User: The target is the DRBM domain of mouse CDKN2A-interacting protein: NHGELLNAAIEALKATLDVFFVPLKELADLPQNKSSQESIVCELRCKSVYLGTGCGKSKENAKAVASREALKLFLK

The starting antibody Fv, numbered sequentially along its heavy (H:) and light (L:) chains, is: VH: QVQLQQPGAELVKPGASVKLSCKASGYTFIVQNMHWVKQRPGRGLEWIGRIFPYYGDIAYNEKFKSKATLQVDKPSSTAYMQLSSLTSEDSAVYYCARLVGHFMRLFDYWGQGTTLTVSS VL: QAVVTQESALTTSPGETVTLTCRSSTGAVTTSNYANWVQEKPDHLFTGLIGGTSNRGPGVPARFSGSLIGDKAALTITGGQTEDEAIYFCALSYNDPWVFGGGTKLTVL

The predicted pose of the binder on its target:
Amino acid sequence: NHGELLNAAIEALKATLDVFFVPLKELADLPQNKSSQESIVCELRCKSVYLGTGCGKSKENAKAVASREALKLFLK
Amino acid sequence: QVQLQQPGAELVKPGASVKLSCKASGYTFIVQNMHWVKQRPGRGLEWIGRIFPYYGDIAYNEKFKSKATLQVDKPSSTAYMQLSSLTSEDSAVYYCARLVGHFMRLFDYWGQGTTLTVSS
Amino acid sequence: QAVVTQESALTTSPGETVTLTCRSSTGAVTTSNYANWVQEKPDHLFTGLIGGTSNRGPGVPARFSGSLIGDKAALTITGGQTEDEAIYFCALSYNDPWVFGGGTKLTVL
Repeated sequence: NHGELLNAAIEALKATLDVFFVPLKELADLPQNKSSQESIVCELRCKSVYLGTGCGKSKENAKAVASREALKLFLK
Repeated sequence: QVQLQQPGAELVKPGASVKLSCKASGYTFIVQNMHWVKQRPGRGLEWIGRIFPYYGDIAYNEKFKSKATLQVDKPSSTAYMQLSSLTSEDSAVYYCARLVGHFMRLFDYWGQGTTLTVSS
Repeated sequence: QAVVTQESALTTSPGETVTLTCRSSTGAVTTSNYANWVQEKPDHLFTGLIGGTSNRGPGVPARFSGSLIGDKAALTITGGQTEDEAIYFCALSYNDPWVFGGGTKLTVL
């Protein structure tokens, strides 16, 4: 689970993971439509450092994708 | 690793059009805005516009509305900017740059630029 | 259209702290302008340092910090190094367009 691994890495740094959600159309500056059809974007940050972005049909899916992207920063 | 790859140079004649490319890799291309910036010596940087690849929606700097056309090809993760009716004023280095984050809004990665020379 | 103004040049020395500023012709710079700082080194090597006023890109040294000071956005380099010699551009969002400043040439002697 990428989310659990990321949380563990952030806790090892004695830091807090900042999690933000925005509807995909808001990111594109387009009018909102029915939320059941709109993808959600998750943006992750730690100590004012950008970590990753993910998109999915739910907050949980978007966060999972964003967490996978963020983990690449720690696996180098 | 995030990369934005641009050809190094283009030489074109006045009156022609050119299509500049920016191939993205290392991230989810379709959910990040791609921006284009013009640099001329002594004139700093000018923002041309942006395109959001998922929906294809575009915003242009008014100055460039009749000069530039932004496009993307989602399968190849490539952004394009076409410049029309070229004159010597269009000779410049053109960059693509990724803007990340709705809340952060950071121009984090830039292409190395394409030097466009418009000459007879 | 808005004009974004920066110092044309600044000189500092290794180990010193220097602050670059970014002024908007339309009024005070706020967090709604999402101030960015971008470093240009030879040959056209651009690196994003700061976005959204104060947020660093991954891998950007901690000596670079962004803030609002009075009516301006500011980039502070704490303990500058010789490799920090570069041109620094600020960019402000006016909810499309983005407007870049003229750049500050930082010399480190």

Model: All structures and outcomes here are a model's predictions, plausible but untested by experiment.

User: In the first round, does H:G101A+L:R56G+L:D96A undermine the starting design, our reference?

Model: No, it is predicted to keep pace, so the reference stays. H:A101 picks up the target's Y50 (target residues carry no prefix), and L:A96 removes a negative charge near D29, but H:M104 loses its backbone hydrogen bond to E43. L:G56 keeps the backbone bonds to S48 and Y50, which suggests they do not need the arginine side chain.

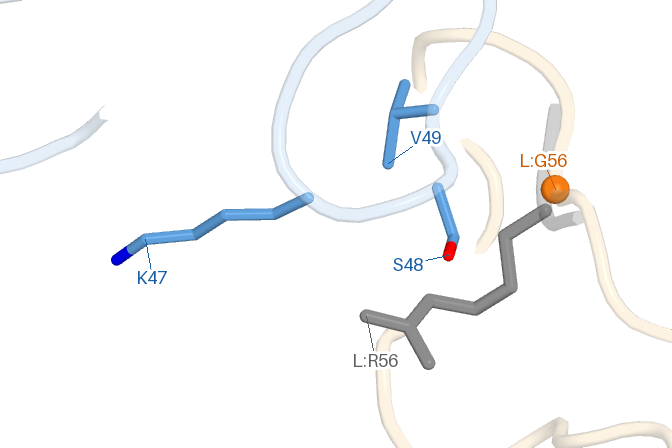
L:R56G near the target's K47, S48 and V49, with the old side chain gray, the new one orange and target residues blue. These views use one predicted model apiece and draw its polar contacts as dashes; the text follows the consensus of the predictions, so the two can differ.

User: Does H:M104N+H:L106A make the binder stick better in the model?

Model: No, predicted binding is far worse, and no reliable pose emerges. In the reference, H:M104 rests against Y50 and bonds to E43 through its backbone, while H:L106 has no lasting target contact. Shorter, polar asparagine may suit Y50 poorly, or alanine may weaken support for the CDR-H3 loop.

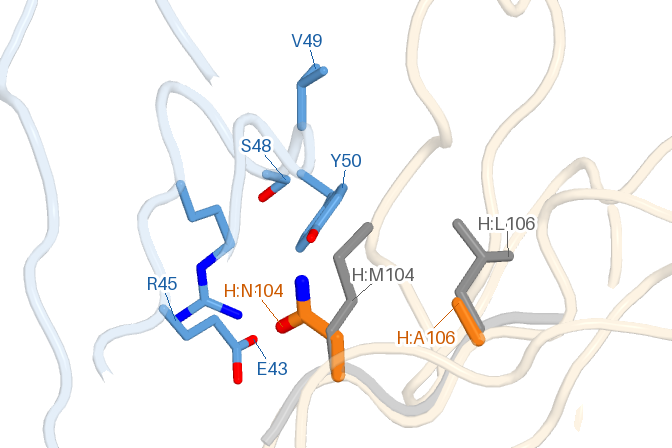
H:M104N+H:L106A laid onto the earlier pose, with the target's E43, R45 and Y50.

User: How does H:R50W+L:N55Y compare with the reference in predicted affinity?

Model: It falls far short, and the model cannot place it with confidence. H:R50 forms a salt bridge with D29 in the reference, and L:N55 hydrogen-bonds to R45. Bulky aromatic rings probably fit these polar spots badly, though either edit could be responsible.

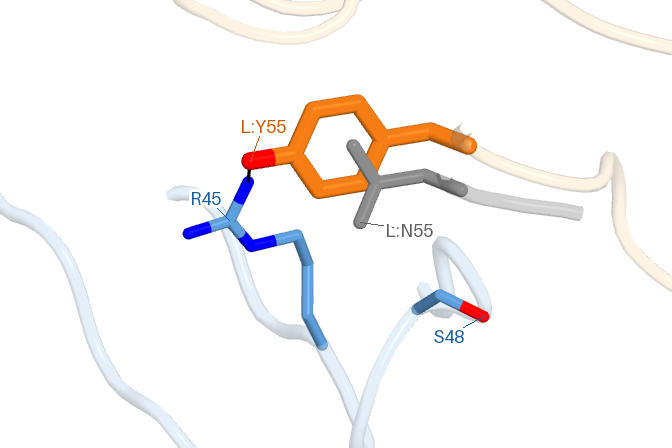
L:N55Y beside the target's R45 and S48.

User: Is L:G57A a gain-of-affinity edit in the model?

Model: Yes, predicted affinity improves, and this becomes the reference. Glycine and alanine alike only graze V49. Elsewhere, H:M104 gains contact with F20 and loses its backbone bond to E43. The contacts do not clearly explain the gain; alanine, being less flexible, may steady CDR-L2.

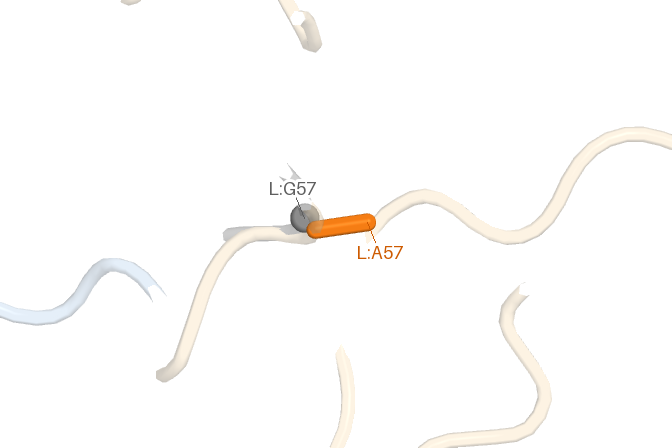
L:G57A, with no target residue close enough to be drawn.

User: Would H:V100I+H:F103Y be a step backward?

Model: Yes, predicted binding worsens greatly, and the antibody docks differently. In the reference, H:V100 lies against Y50, while H:F103 covers the strand residues F20, F21, V22 and E43 and makes a backbone bond to E43. Now H:I100 meets A12 and L13, and H:Y103 meets L13 and V49. The variant is dropped.

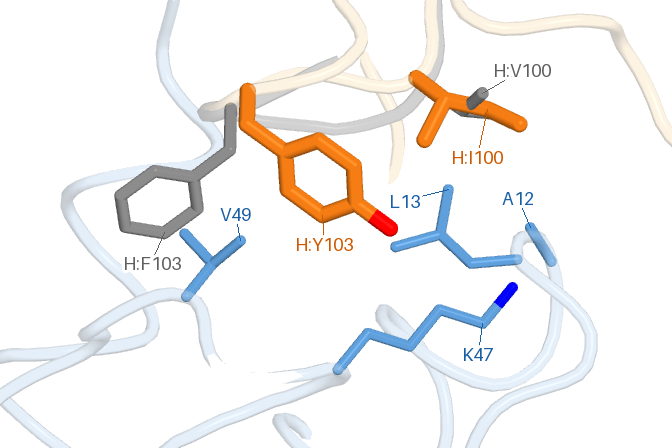
H:V100I+H:F103Y near the target's A12, L13 and V49, with the old binder laid onto the new pose.

User: Is H:V100I+H:F103Y+L:T31D likely to be harmful?

Model: Yes, likely very harmful. The pose shifts again, with H:I100 against A12 and L13 and H:Y103 against L13 and V49. L:31, in CDR-L1, holds no stable target contact as threonine or aspartate, and the added charge provides no rescue.

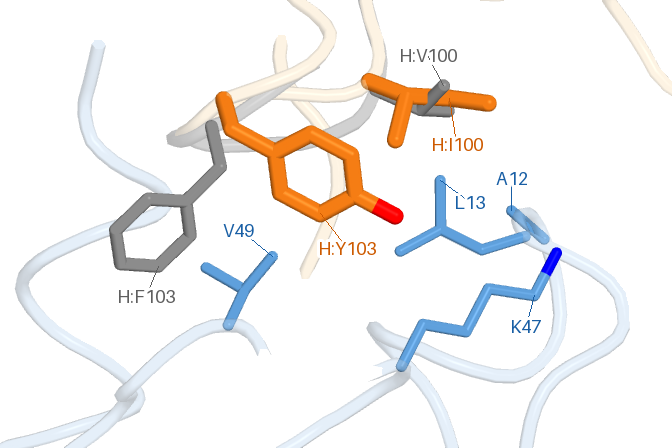
H:V100I+H:F103Y near the target's A12, L13 and V49, with the old binder laid onto this round's pose.

User: Does H:F103Y alone undermine what the reference does well?

Model: Yes, it badly undermines predicted binding. The ring again leaves F20, F21, V22 and E43 for L13 and V49. One added hydroxyl is thus enough to change the pose in this background, perhaps because a polar group is costly to bury without a well-placed partner.

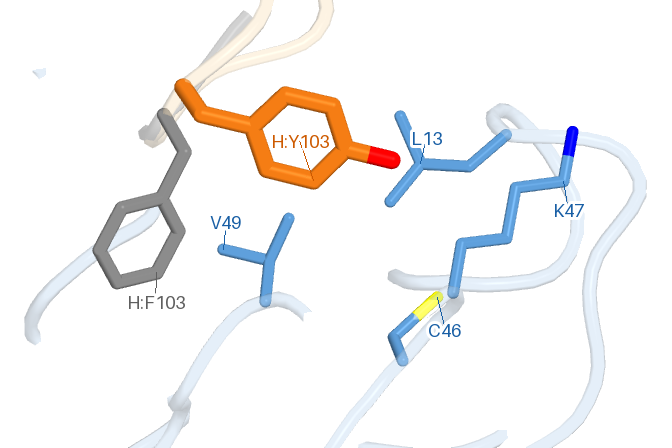
H:F103Y near the target's L13 and V49, with the old binder laid onto the new pose.

User: Does H:D57N+H:V100I+H:F103Y make the modelled binder stick better?

Model: Yes, it improves predicted binding and becomes the reference. H:N57, in CDR-H2, keeps the aspartate's contact with L30 and adds a hydrogen bond to the backbone of A28. H:I100 stays on Y50. H:Y103 lies against F20 and E43, retains the backbone bond to E43 and gains a hydrogen bond to the backbone of F21, though H:M104 leaves F20.

Only H:D57N separates this from round five, so it makes the difference in this background. Asparagine can donate a hydrogen bond and removes a negative charge near the loop carrying D29, which plausibly holds a pose where the tyrosine finds a partner.

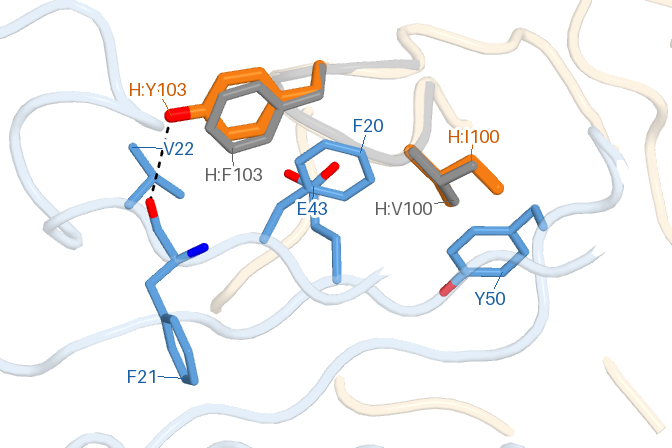
H:V100I+H:F103Y among the target's F20, F21, V22, E43 and Y50.

User: How does H:Y103F+H:M104R compare in expected affinity?

Model: It falls far short of the reference. H:F103 touches only V22, losing the bonds to F21 and E43. Where H:M104 lay against E43, R45 and Y50, H:R104 puts a positive charge beside R45. CDR-L2 also loses its bonds to R45 and S48, and new contacts, including H:T28 with E69, do not compensate. Repulsion is a reasonable suspect, since earlier references accommodate phenylalanine, but neither edit is isolated.

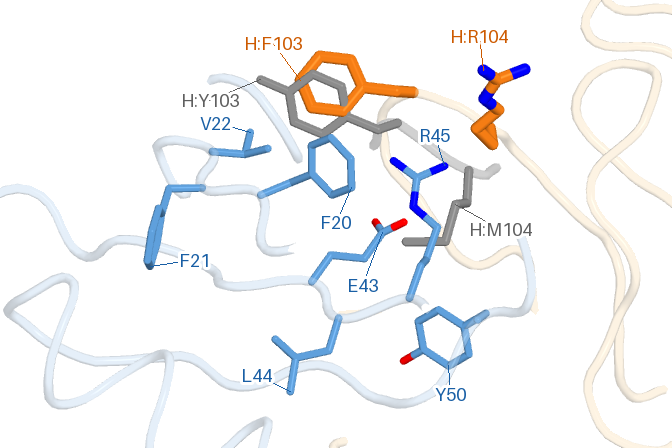
H:Y103F+H:M104R with the target's F20, V22, E43, R45 and Y50.

User: Is H:F52G a gain-of-affinity edit in the model?

Model: No, it sharply reduces predicted affinity and changes the pose. The H:F52 ring in CDR-H2 sits on L24, L27 and A28, a hydrophobic helix face. Glycine has no side chain to cover it and merely brushes D29, so the ring appears to be an anchor.

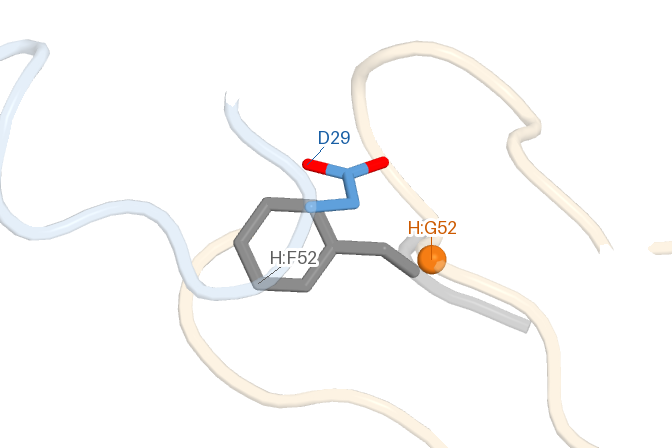
H:F52G near the target's D29, with the old binder laid onto the new pose.

User: Would H:H102Y be a step backward?

Model: No, predicted binding more or less stands still, and histidine stays. Both residues contact V22 and E26, hydrogen-bond to E26 and make a backbone bond to E43. Tyrosine also reaches L27, without evident benefit. Either polar ring seems to serve.

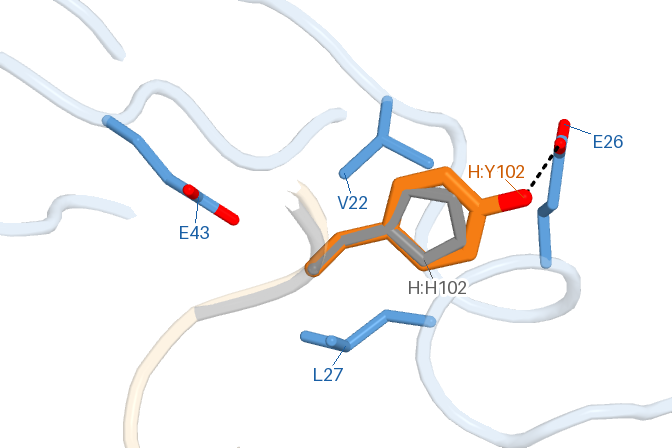
H:H102Y with the target's V22, E26, L27 and E43.

User: Is L:N55E likely to be harmful?

Model: Yes, likely harmful. The hydrogen bond to R45 becomes a salt bridge, and glutamate also touches S48. However, H:Y103 loses its bond to F21, and H:M104 loses contact with E43 and R45. The new charge pair may draw R45 away from CDR-H3, costing more than it gains.

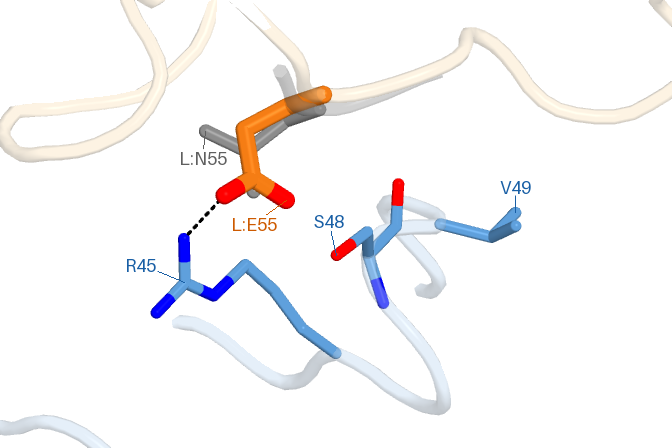
L:N55E with the target's R45, S48 and V49.

User: Does H:V31I+L:S54V undermine the reference's strengths?

Model: No, it is predicted to build on them, and it becomes the reference. H:I31, in CDR-H1, contacts L24 and C55 as valine does, while L:54 still only skims S48. H:M104 trades packing against E43 for F20, and H:H102 loses its hydrogen bond to E26. Isoleucine may fill its hydrophobic spot better, but the contacts cannot assign the gain to either edit.

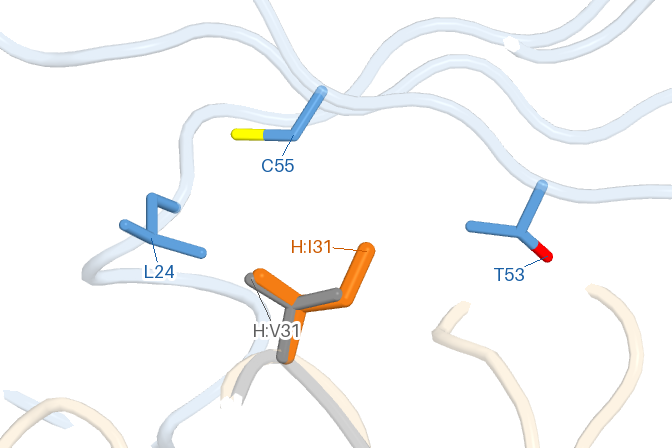
H:V31I against the target's L24, T53 and C55.

User: Does H:R50L+H:L106V make the modelled binder stick better?

Model: No, predicted binding is much worse, with no dependable pose. In the reference, H:R50 pairs with D29 and hydrogen-bonds to the backbone of A28, and leucine can do neither. H:L106 makes only glancing contact with Y50, so the arginine is the likelier loss, although valine could disturb the loop.

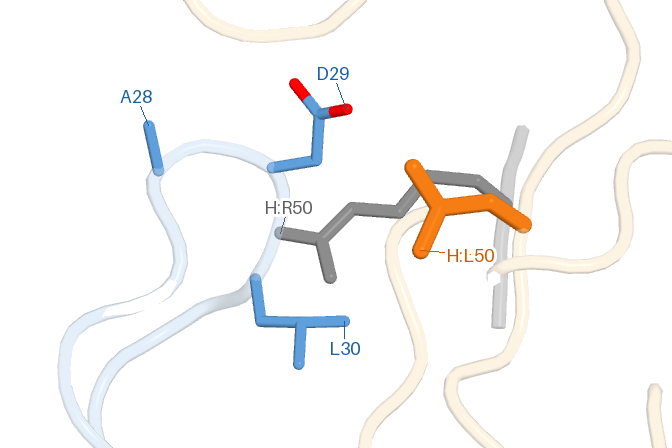
H:R50L beside the target's A28, D29 and L30.

User: How does H:R50S+H:M104L+L:D96V compare in predicted affinity?

Model: It falls far short of the reference. H:S50 no longer holds A28 or D29. H:L104 keeps R45 and Y50 but loses F20 and the backbone bond to E43, while H:Y103 loses its bond to F21 and its packing on E43. L:V96 removes the like charge near D29, yet any benefit is apparently swamped.

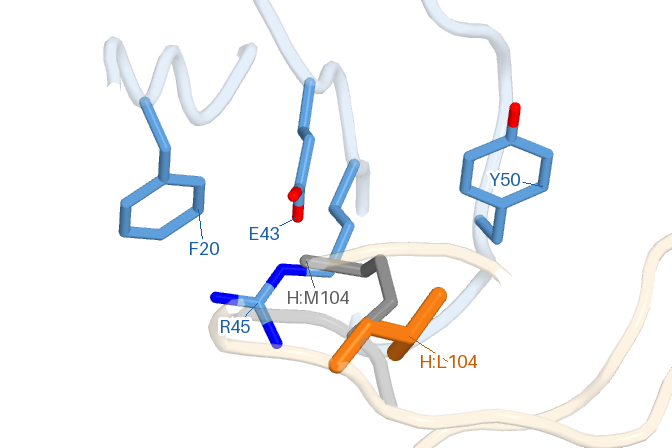
H:M104L with the target's F20, E43, R45 and Y50.

User: Is H:I100L+H:G101L+H:Y103M a gain-of-affinity combination in the model?

Model: No, predicted affinity drops steeply. H:L100 still meets Y50, and H:L101 presses against L27, E43 and T53, where glycine makes little contact. H:M103 retains only F20. H:H102 shifts from E26 toward L27 and loses its backbone bond to E43, and H:M104 leaves F20. Leucine at H:101 may wedge the loop away from the strand.

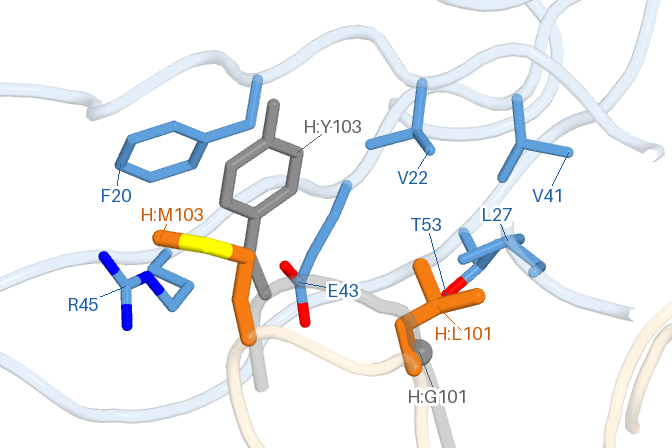
H:G101L+H:Y103M with the target's F20, L27, E43 and T53.

User: Would H:Y103M alone be a step backward?

Model: Yes, predicted binding worsens, though less severely. Methionine keeps F20, E43 and the backbone bond to E43, but has no hydroxyl for F21. H:M104 loses F20 and its own bond to E43, while new bonds from H:N33 to L27 and H:H102 to E26 do not make up for it. The milder drop suggests that the leucine edits, singly or together, add to the damage in the previous round.

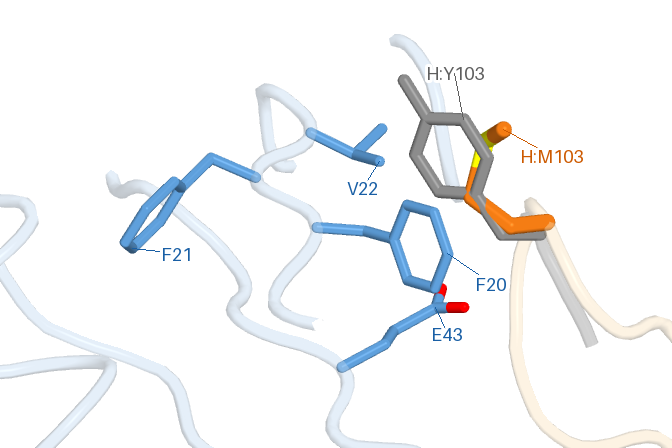
H:Y103M with the target's F20, F21, V22 and E43.

User: Which design is best overall, and what does this target want?

Model: The best carries H:V31I+H:D57N+H:V100I+H:F103Y+L:S54V+L:G57A. It has a confidently modelled interface and is predicted to bind far better than the start.

Its sequence is: VH: QVQLQQPGAELVKPGASVKLSCKASGYTFIIQNMHWVKQRPGRGLEWIGRIFPYYGNIAYNEKFKSKATLQVDKPSSTAYMQLSSLTSEDSAVYYCARLIGHYMRLFDYWGQGTTLTVSS VL: QAVVTQESALTTSPGETVTLTCRSSTGAVTTSNYANWVQEKPDHLFTGLIGGTVNRAPGVPARFSGSLIGDKAALTITGGQTEDEAIYFCALSYNDPWVFGGGTKLTVL

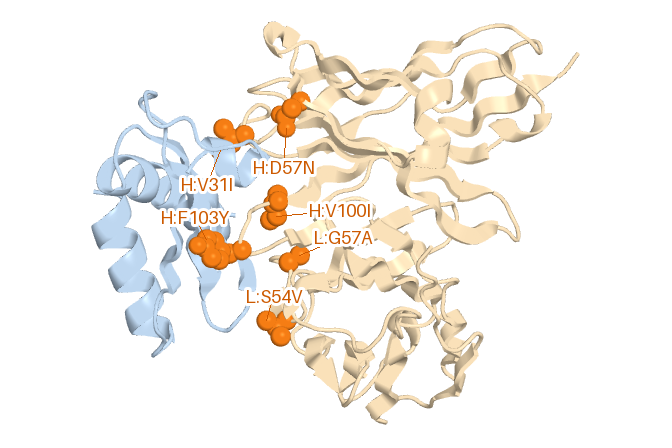
The whole final complex, with the target pale blue, the binder pale orange and side chains that differ from the start as orange spheres.

The predictions favor hydrophobic cover for the helix at L24, L27 and A28, centred on the H:F52 ring, with H:I31, H:Y54 and H:Y55 alongside. At A28 and D29, they favor positive H:R50 and a neutral hydrogen-bond donor, asparagine, at H:57. Every variant replacing H:R50 or H:M104 fares far worse, though always with other edits present.

Along the strands, they favor a CDR-H3 that keeps backbone bonds to E43: a branched hydrophobic residue at H:100 against Y50, a small one at H:101, a polar ring at H:102, an aromatic at H:103 over F20, and flexible methionine at H:104. Tyrosine at H:103 succeeds only in designs that also carry H:N57. In CDR-L2, they favor neutral asparagine at L:55 for R45, backbone pairing of L:56 with S48 and Y50, and alanine at L:57.

The predictions argue against stripping the H:52 ring, crowding H:101, placing a positive charge beside R45, or adding a salt bridge at L:55 at the expense of neighbouring contacts.